Biochemist: The target is the COX assembly mitochondrial protein from Lipomycetaceae: MREVDRRPVPLWMLSPKDEGEINNRHGKFAREKCKDILTAFTECNRGRLLSTGWACRKQKDDMMECMLHYMQPEFREQIANEFLEEKKQLVLKARQENAELQKRAQGI

The starting nanobody is: QVQLQESGGGLVQPGGSLRLSCAASGFTFSEYRMSWVRQAPGEGREWVSYINDGGGRAYYARSVKGRFTIARDNVKNTLYLLMDSLKSDDTAVYYCARFYPFSVHGGFFDHWGQGTQVTVSS

In silico complex, binder last:
Amino acid sequence: MREVDRRPVPLWMLSPKDEGEINNRHGKFAREKCKDILTAFTECNRGRLLSTGWACRKQKDDMMECMLHYMQPEFREQIANEFLEEKKQLVLKARQENAELQKRAQGI
Amino acid sequence: QVQLQESGGGLVQPGGSLRLSCAASGFTFSEYRMSWVRQAPGEGREWVSYINDGGGRAYYARSVKGRFTIARDNVKNTLYLLMDSLKSDDTAVYYCARFYPFSVHGGFFDHWGQGTQVTVSS
Repeated sequence: MREVDRRPVPLWMLSPKDEGEINNRHGKFAREKCKDILTAFTECNRGRLLSTGWACRKQKDDMMECMLHYMQPEFREQIANEFLEEKKQLVLKARQENAELQKRAQGI
Repeated sequence: QVQLQESGGGLVQPGGSLRLSCAASGFTFSEYRMSWVRQAPGEGREWVSYINDGGGRAYYARSVKGRFTIARDNVKNTLYLLMDSLKSDDTAVYYCARFYPFSVHGGFFDHWGQGTQVTVSS
């Protein structure tokens, strides 16, 4: 007899793939928030033949400080919470669909 | 090829101290900004600290500021995390990570070490 597939495990348990996606979203969030500063850095570097570590130093420092601001865990937590809500809705929808299919297959 | 190897983790009582090390090879360490990132059981990775390439600027997550100190030795190609006043909430695997905010797949980091376990319990 196969045990009933009852899953008391929290719906928001994260896999390594999930954490990778959260990290990607977090980085994308930061780059979007810092896009004007990133553009200024890119514009400063355009056409330069040599990089001495001094070229575009202000733009580089501004970019790094912006990115560091958005690395604070509060922003990652925000991204992770949004991701978990999405995953929760997808899991609940899939469980509902599977339950309907099982009822049809059993003829009950 | 880029390699990062953490060490110095262990079991410690609350209020205790540890020093983590990260040996770097396969790249010019002194040209890269570095971070420590940790992952507690059942949780996502949490940024802990950052240090610039020269070692003169350091930044910390709010939860560890005042208790942890990041440092680097560009002669020995080694990154450090000095952890004081440890709490049970600090229990995690600690990773050394190379800061690169343009990584397509890693968010803020393009290379990671294998991690070292820190456990704070009575």

Structural biologist: Every structure and binding outcome we discuss is computed, and none is measured.

Biochemist: Numbering sequentially along each chain, the binder's F99, in CDR3, rests against target M64 and M71. What's the likely effect of F99L?

Structural biologist: Likely a large loss in binding. No reliable pose emerges, so I can only infer that the shorter, branched leucine fits these methionines poorly.

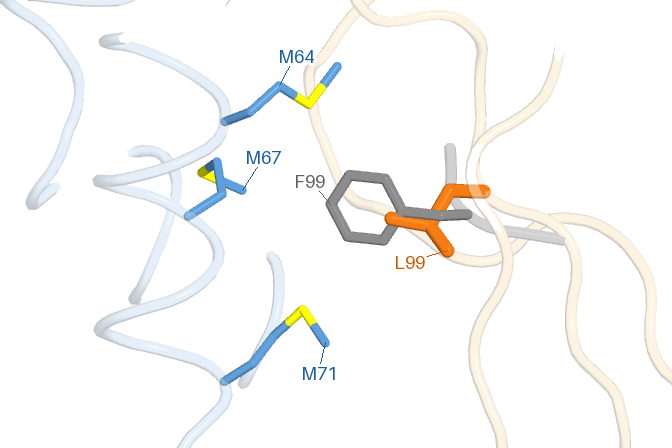
F99L is overlaid on the parent's pose, with the old side chain gray, the new one orange, and target M64, M67 and M71 blue. Throughout, dashed lines are the polar contacts of just the one model drawn; the description keeps to bonds found in a majority of the models.

Biochemist: H105 in CDR3 only grazes target N24. Can I order H105E without worrying about losing binding?

Structural biologist: Yes, binding is predicted to improve. E105 meets target G20 and makes a backbone hydrogen bond to N23. Binder V104 gains a backbone hydrogen bond with target N24, and binder F102 reaches target R31, though P101 loosens from target M67. The loop may simply sit better. This becomes the parent.

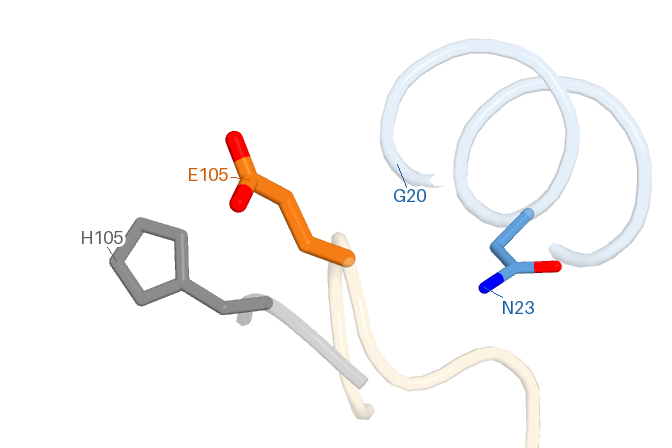
H105E is shown in the mutant's pose beside target G20 and N23.

Biochemist: Y50 in CDR2 lies against target L68, and F99 against target M64 and M71. With Y50F+F99Y, is binding tightened or loosened?

Structural biologist: Greatly loosened, by the look of the prediction, with no dependable pose. One ring loses a hydroxyl and the other gains one, and I can't separate their effects.

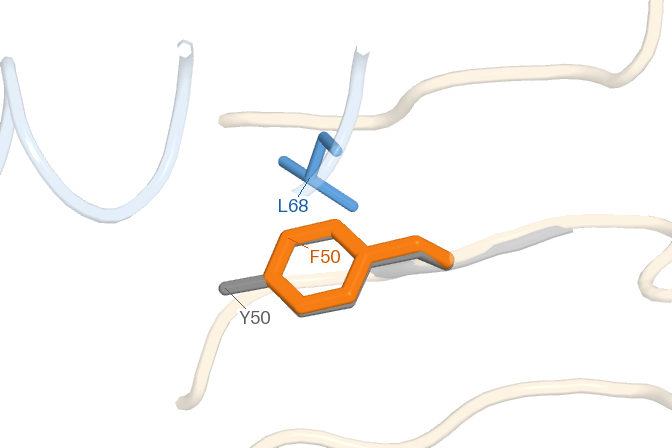
Y50F is overlaid on the parent's pose near target L68.

Biochemist: F99 touches those methionines, while G106 in CDR3 brushes target N23. What do you expect from F99Y+G106H relative to the parent?

Structural biologist: Likely severely impaired binding, again without a clear pose. The recurring F99Y is a suspect, since burying a hydroxyl among methionines is costly, but G106H could contribute.

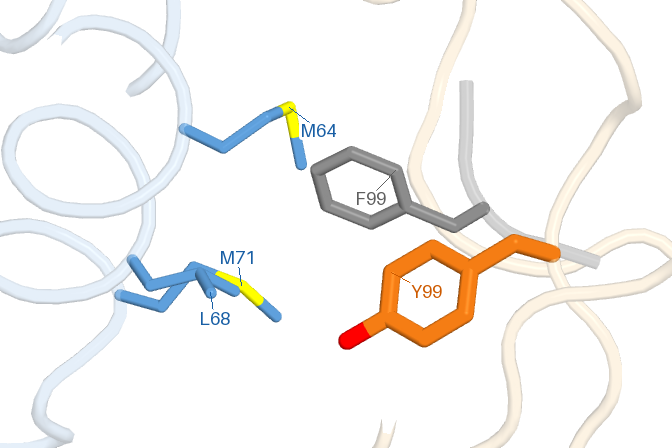
F99Y is shown with target M64, L68 and M71.

Biochemist: In CDR3, S103 skims target R31 and G107 skims target N23. Is it true that S103W+G107T would leave binding unaffected?

Structural biologist: No, predicted binding drops. W103 only grazes target R31 and L38, and T107 target N23. Binder Y50 gains target M64, but F99 loses target M71 and V104 loses target N24. The added bulk may displace the loop.

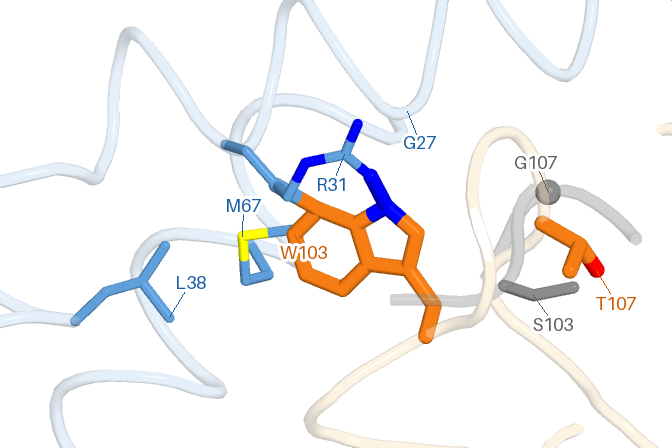
S103W+G107T is shown in the mutant's pose with target G27, R31, L38 and M67.

Biochemist: E105 engages target G20 and N23, G106 brushes N23, and D110 in CDR3 has no steady partner. What's the likely effect of E105G+G106S+D110F?

Structural biologist: Likely a loss in binding. G105 and S106 hardly reach target N24, and F110 finds no partner. Binder Y50 and R57 gain target M64 and D61, respectively, but V104 loses target N24 and F102 loses target R31. Undoing the contacts that came with E105 may be the cost.

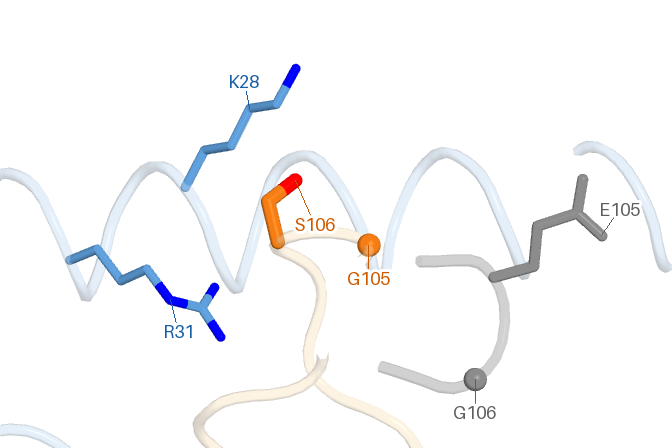
E105G+G106S is shown in the mutant's pose with target K28 and R31.

Biochemist: F99 sits on target M64 and M71, and F102 in CDR3 on target R31 and L38. Does F99Y+F102Q tighten or loosen binding?

Structural biologist: It loosens it sharply in the prediction, leaving no trustworthy pose. Both changes add polarity at hydrophobic contacts, so either could be responsible.

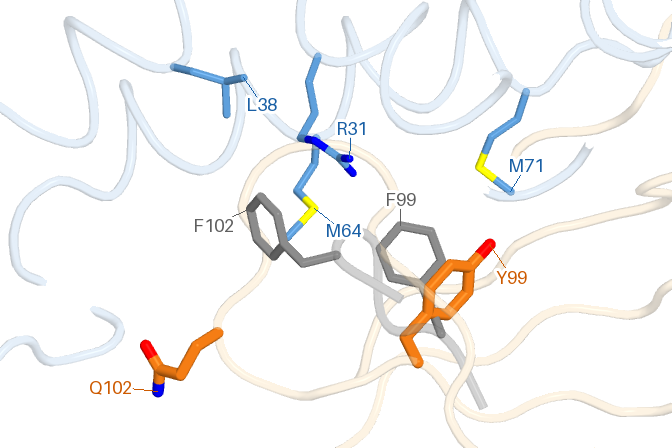
F99Y+F102Q is overlaid on the parent's pose with target R31, L38, M64 and M71.

Biochemist: P101 in CDR3 lightly touches target R31 and M67, E105 holds target G20 and N23, and D110 has no lasting contact. How should P101A+E105G+D110F compare with the parent?

Structural biologist: Binding is likely much impaired, and the pose is uncertain. Removing a proline and adding a glycine might make the loop too flexible.

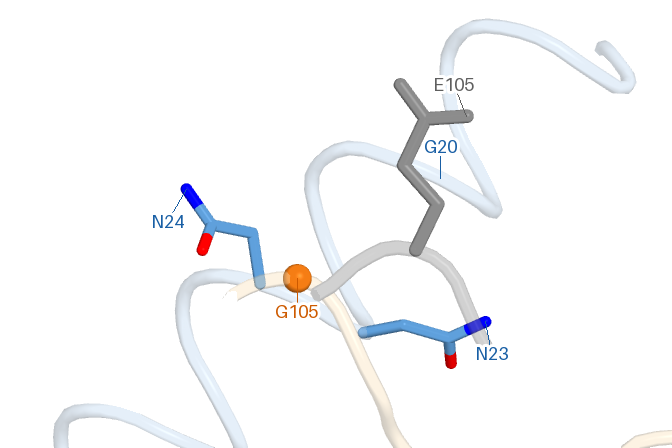
E105G is shown with target G20, N23 and N24.

Biochemist: F99V+E105G alters the contacts with target M64 and M71 and with G20 and N23. Would it leave binding unaffected?

Structural biologist: No, computed binding falls steeply, with no settled pose. Valine may be too short to reach the methionines, and glycine may slacken the loop.

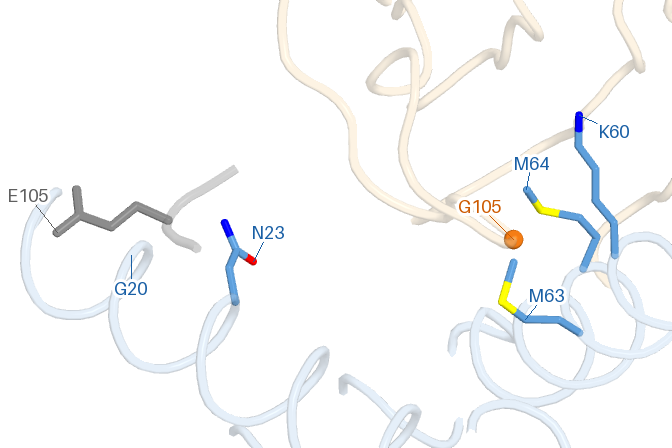
E105G is overlaid on the parent's pose with target G20, N23, K60, M63 and M64.

Biochemist: F108 in CDR3 nestles among target H26, A30, M67 and M71, while E105 and G107 lie by target N23. What's the likely effect of E105F+G107Q+F108L?

Structural biologist: Likely a large loss in binding, with no reliable pose. Leucine may underfill the space that F108 occupies, but that change isn't isolated.

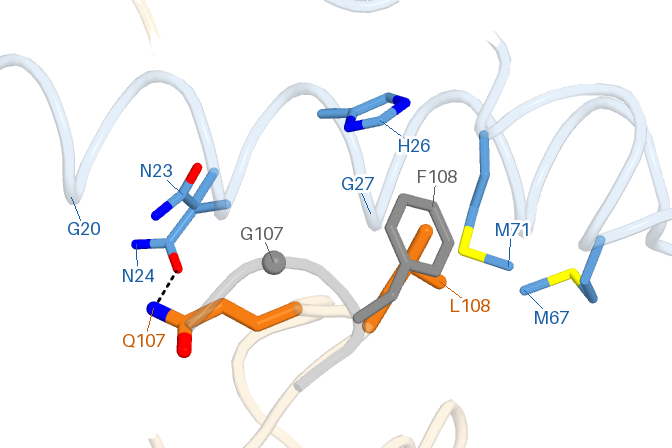
G107Q+F108L is shown with target G20, N23, N24, H26, G27, M67 and M71.

Biochemist: Take F99 on the target methionines, F102 on target R31 and L38, and E105 on target G20 and N23. Can I order F99V+F102Y+E105G without risking binding?

Structural biologist: No, binding likely drops a long way, and the pose is unresolved. Adding F102Y apparently doesn't rescue F99V+E105G.

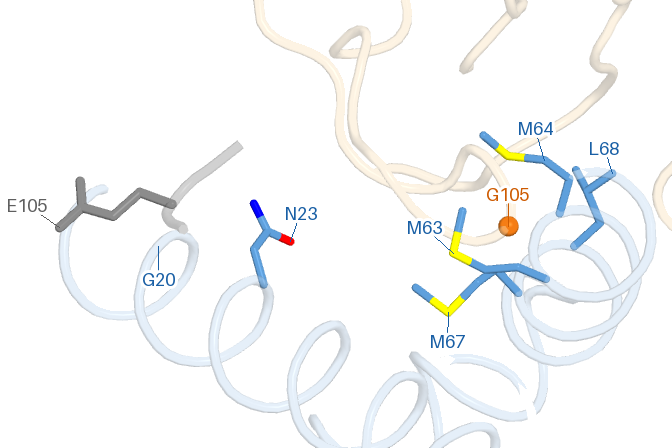
E105G is overlaid on the parent's pose with target G20, N23, M63, M64, M67 and L68.

Biochemist: With just F99V+F102Y, changing the rings that touch target M64, M71, R31 and L38, is binding tightened or loosened?

Structural biologist: Loosened, by the prediction, though less severely. There is still no convincing pose, but the milder loss suggests that E105 serves better than glycine here.

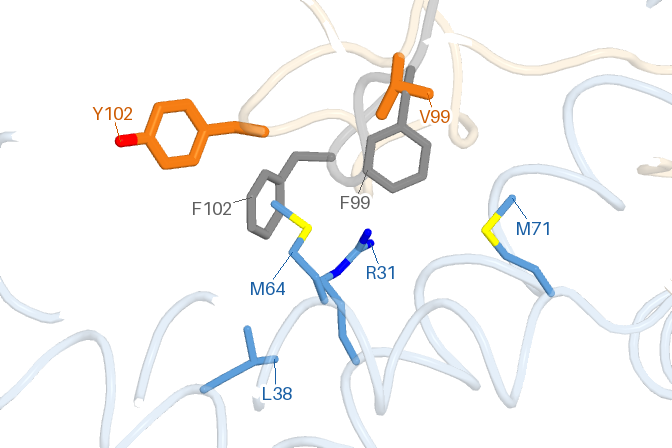
F99V+F102Y is overlaid on the parent's pose with target R31, L38, M64 and M71.

Biochemist: Y100 in CDR3 makes no steady contact. Give me the expected outcome of Y100R relative to the parent.

Structural biologist: Likely comparable binding. R100 just reaches target R31. Elsewhere the binder gains contacts with target D61, M64 and L68 and loses others with Q72 and P73, perhaps an even trade. The parent stays.

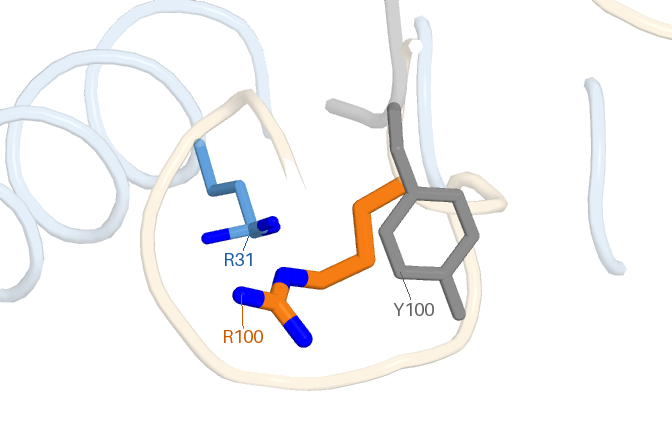
Y100R is shown beside target R31.

Biochemist: F99 leans on target M64 and M71, while Y100 has no regular partner. Is it true that F99M+Y100R would leave binding unaffected?

Structural biologist: No, predicted binding rises greatly. M99 touches target M71, and R100 has no stable contact. Binder Y50 and F102 gain target M64, and R57 forms a salt bridge with target D61. F102 leaves target R31 and L38, and V104 loses its hydrogen bond to target N24. Since Y100R alone changes little, F99M looks decisive, at least alongside R100. Flexible, unbranched methionine may let its neighbours settle. Both changes enter the parent.

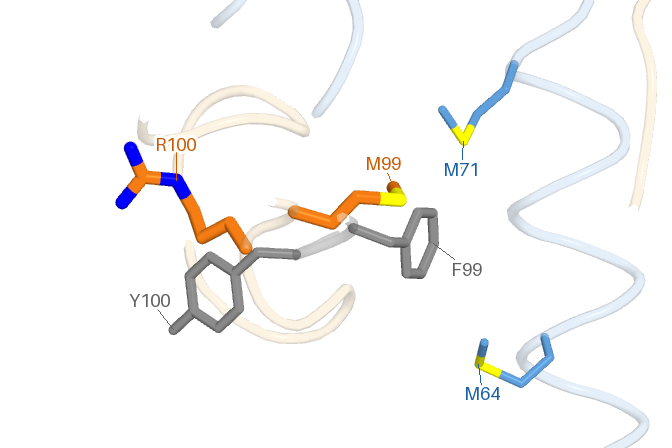
F99M+Y100R is shown with target M64 and M71.

Biochemist: R57 in CDR2 now pairs with target D61, and M99 touches target M71. What's the likely effect of R57K+M99F?

Structural biologist: Likely a large loss in binding. K57 keeps the salt bridge, and F99 meets target M64 and M71. Binder F102 gains target F41 but loses M67, L68 and M71, while R100 approaches the like-charged target R31. The rigid ring at 99 may push the loop aside in these surroundings.

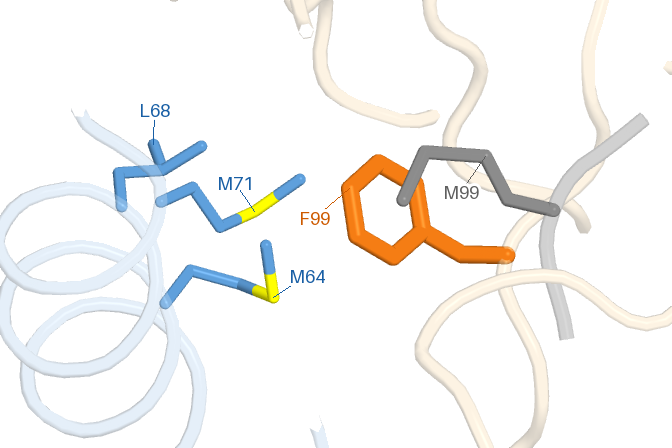
M99F is shown with target M64, L68 and M71.

Biochemist: Given R57's salt bridge to target D61, can I order R57K alone without worrying about binding?

Structural biologist: Yes, binding is expected to hold steady. Lysine keeps the charge and the bridge, which points to M99F as the cause of the previous loss. The parent is unchanged.

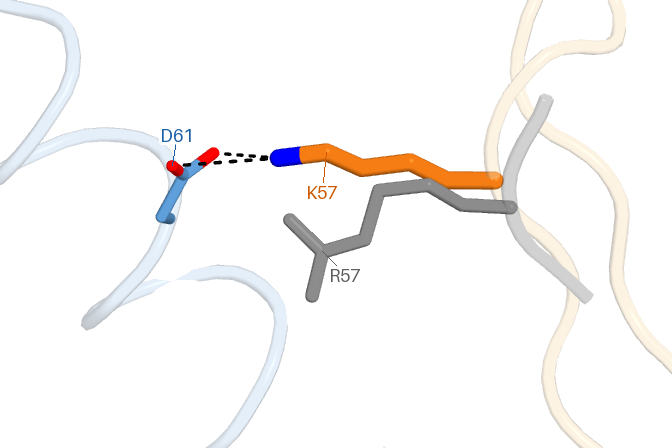
R57K is shown beside target D61.

Biochemist: Y59 in CDR2 rests on target L68, and E105 now only brushes target R31. With Y59L+E105W, is binding tightened or loosened?

Structural biologist: Much loosened, according to the prediction. Yet L59 still meets target L68 and W105 still brushes target R31, so the contacts don't explain it.

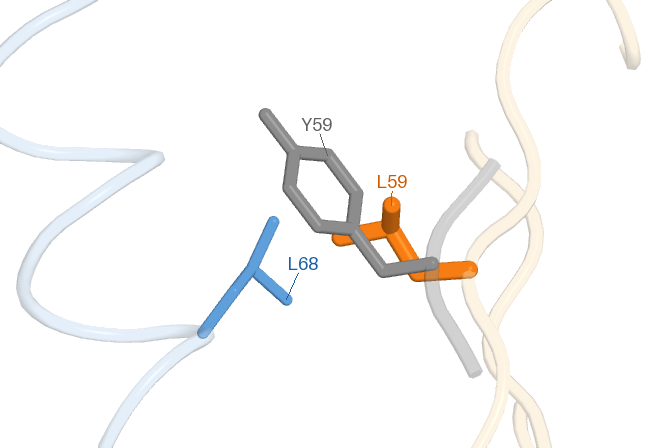
Y59L is shown beside target L68.

Biochemist: Y50 covers target M64 and L68, R57 pairs with target D61, and M99 touches target M71. What do you expect from Y50G+R57K+M99F relative to the parent?

Structural biologist: Likely improved binding, in a shifted pose. G50 has no steady contact, F99 lies on target M64 and L68, and K57 touches target D61 while bridging to E65. Binder W47 gains target L68 and Y59 gains target M64, as some framework contacts with target Q72 and P73 disappear. Only Y50G separates this mutant from R57K+M99F, so removing the tyrosine plausibly makes room for F99. This becomes the parent.

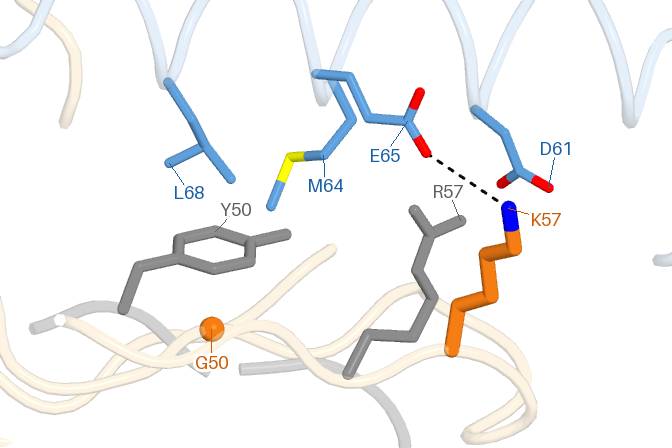
Y50G+R57K is shown with target D61, M64, E65 and L68.

Biochemist: Which design is best overall?

Structural biologist: That one, with far better predicted binding than the start. It carries Y50G+R57K+Y100R+H105E, with position 99 back to phenylalanine: QVQLQESGGGLVQPGGSLRLSCAASGFTFSEYRMSWVRQAPGEGREWVSGINDGGGKAYYARSVKGRFTIARDNVKNTLYLLMDSLKSDDTAVYYCARFRPFSVEGGFFDHWGQGTQVTVSS

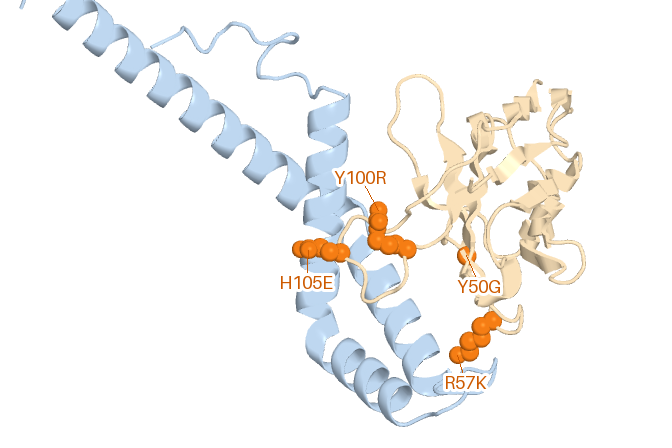
The whole final complex is shown with the target pale blue, the binder pale orange, and side chains differing from the start as orange spheres.

Biochemist: So what does this target want from a binder?

Structural biologist: The predictions favor hydrophobic cover for the target's helical patch of M64, M67, L68 and M71. The binder supplies it through aromatic W47, Y59, F99, F102, F108 and F109, with F102 also reaching target F41 and M63, and F108 target H26 and A30. Binder positions 50 and 99 are best chosen together: methionine at 99 is favored with Y50, while phenylalanine does well with G50.

Around that core, they favor a positive side chain at binder position 57 facing target D61 or E65, and glutamate over histidine or glycine at 105. Binder D53 pairs with target K60, while V104, G106 and G107 make backbone hydrogen bonds to target R31.

They disfavor leucine at binder position 99, at least alongside Y50. Valine or tyrosine there, larger residues at 106 and 107, and replacements of Y59, P101, F102 or F108 also look worth avoiding, although that evidence comes only from combined changes.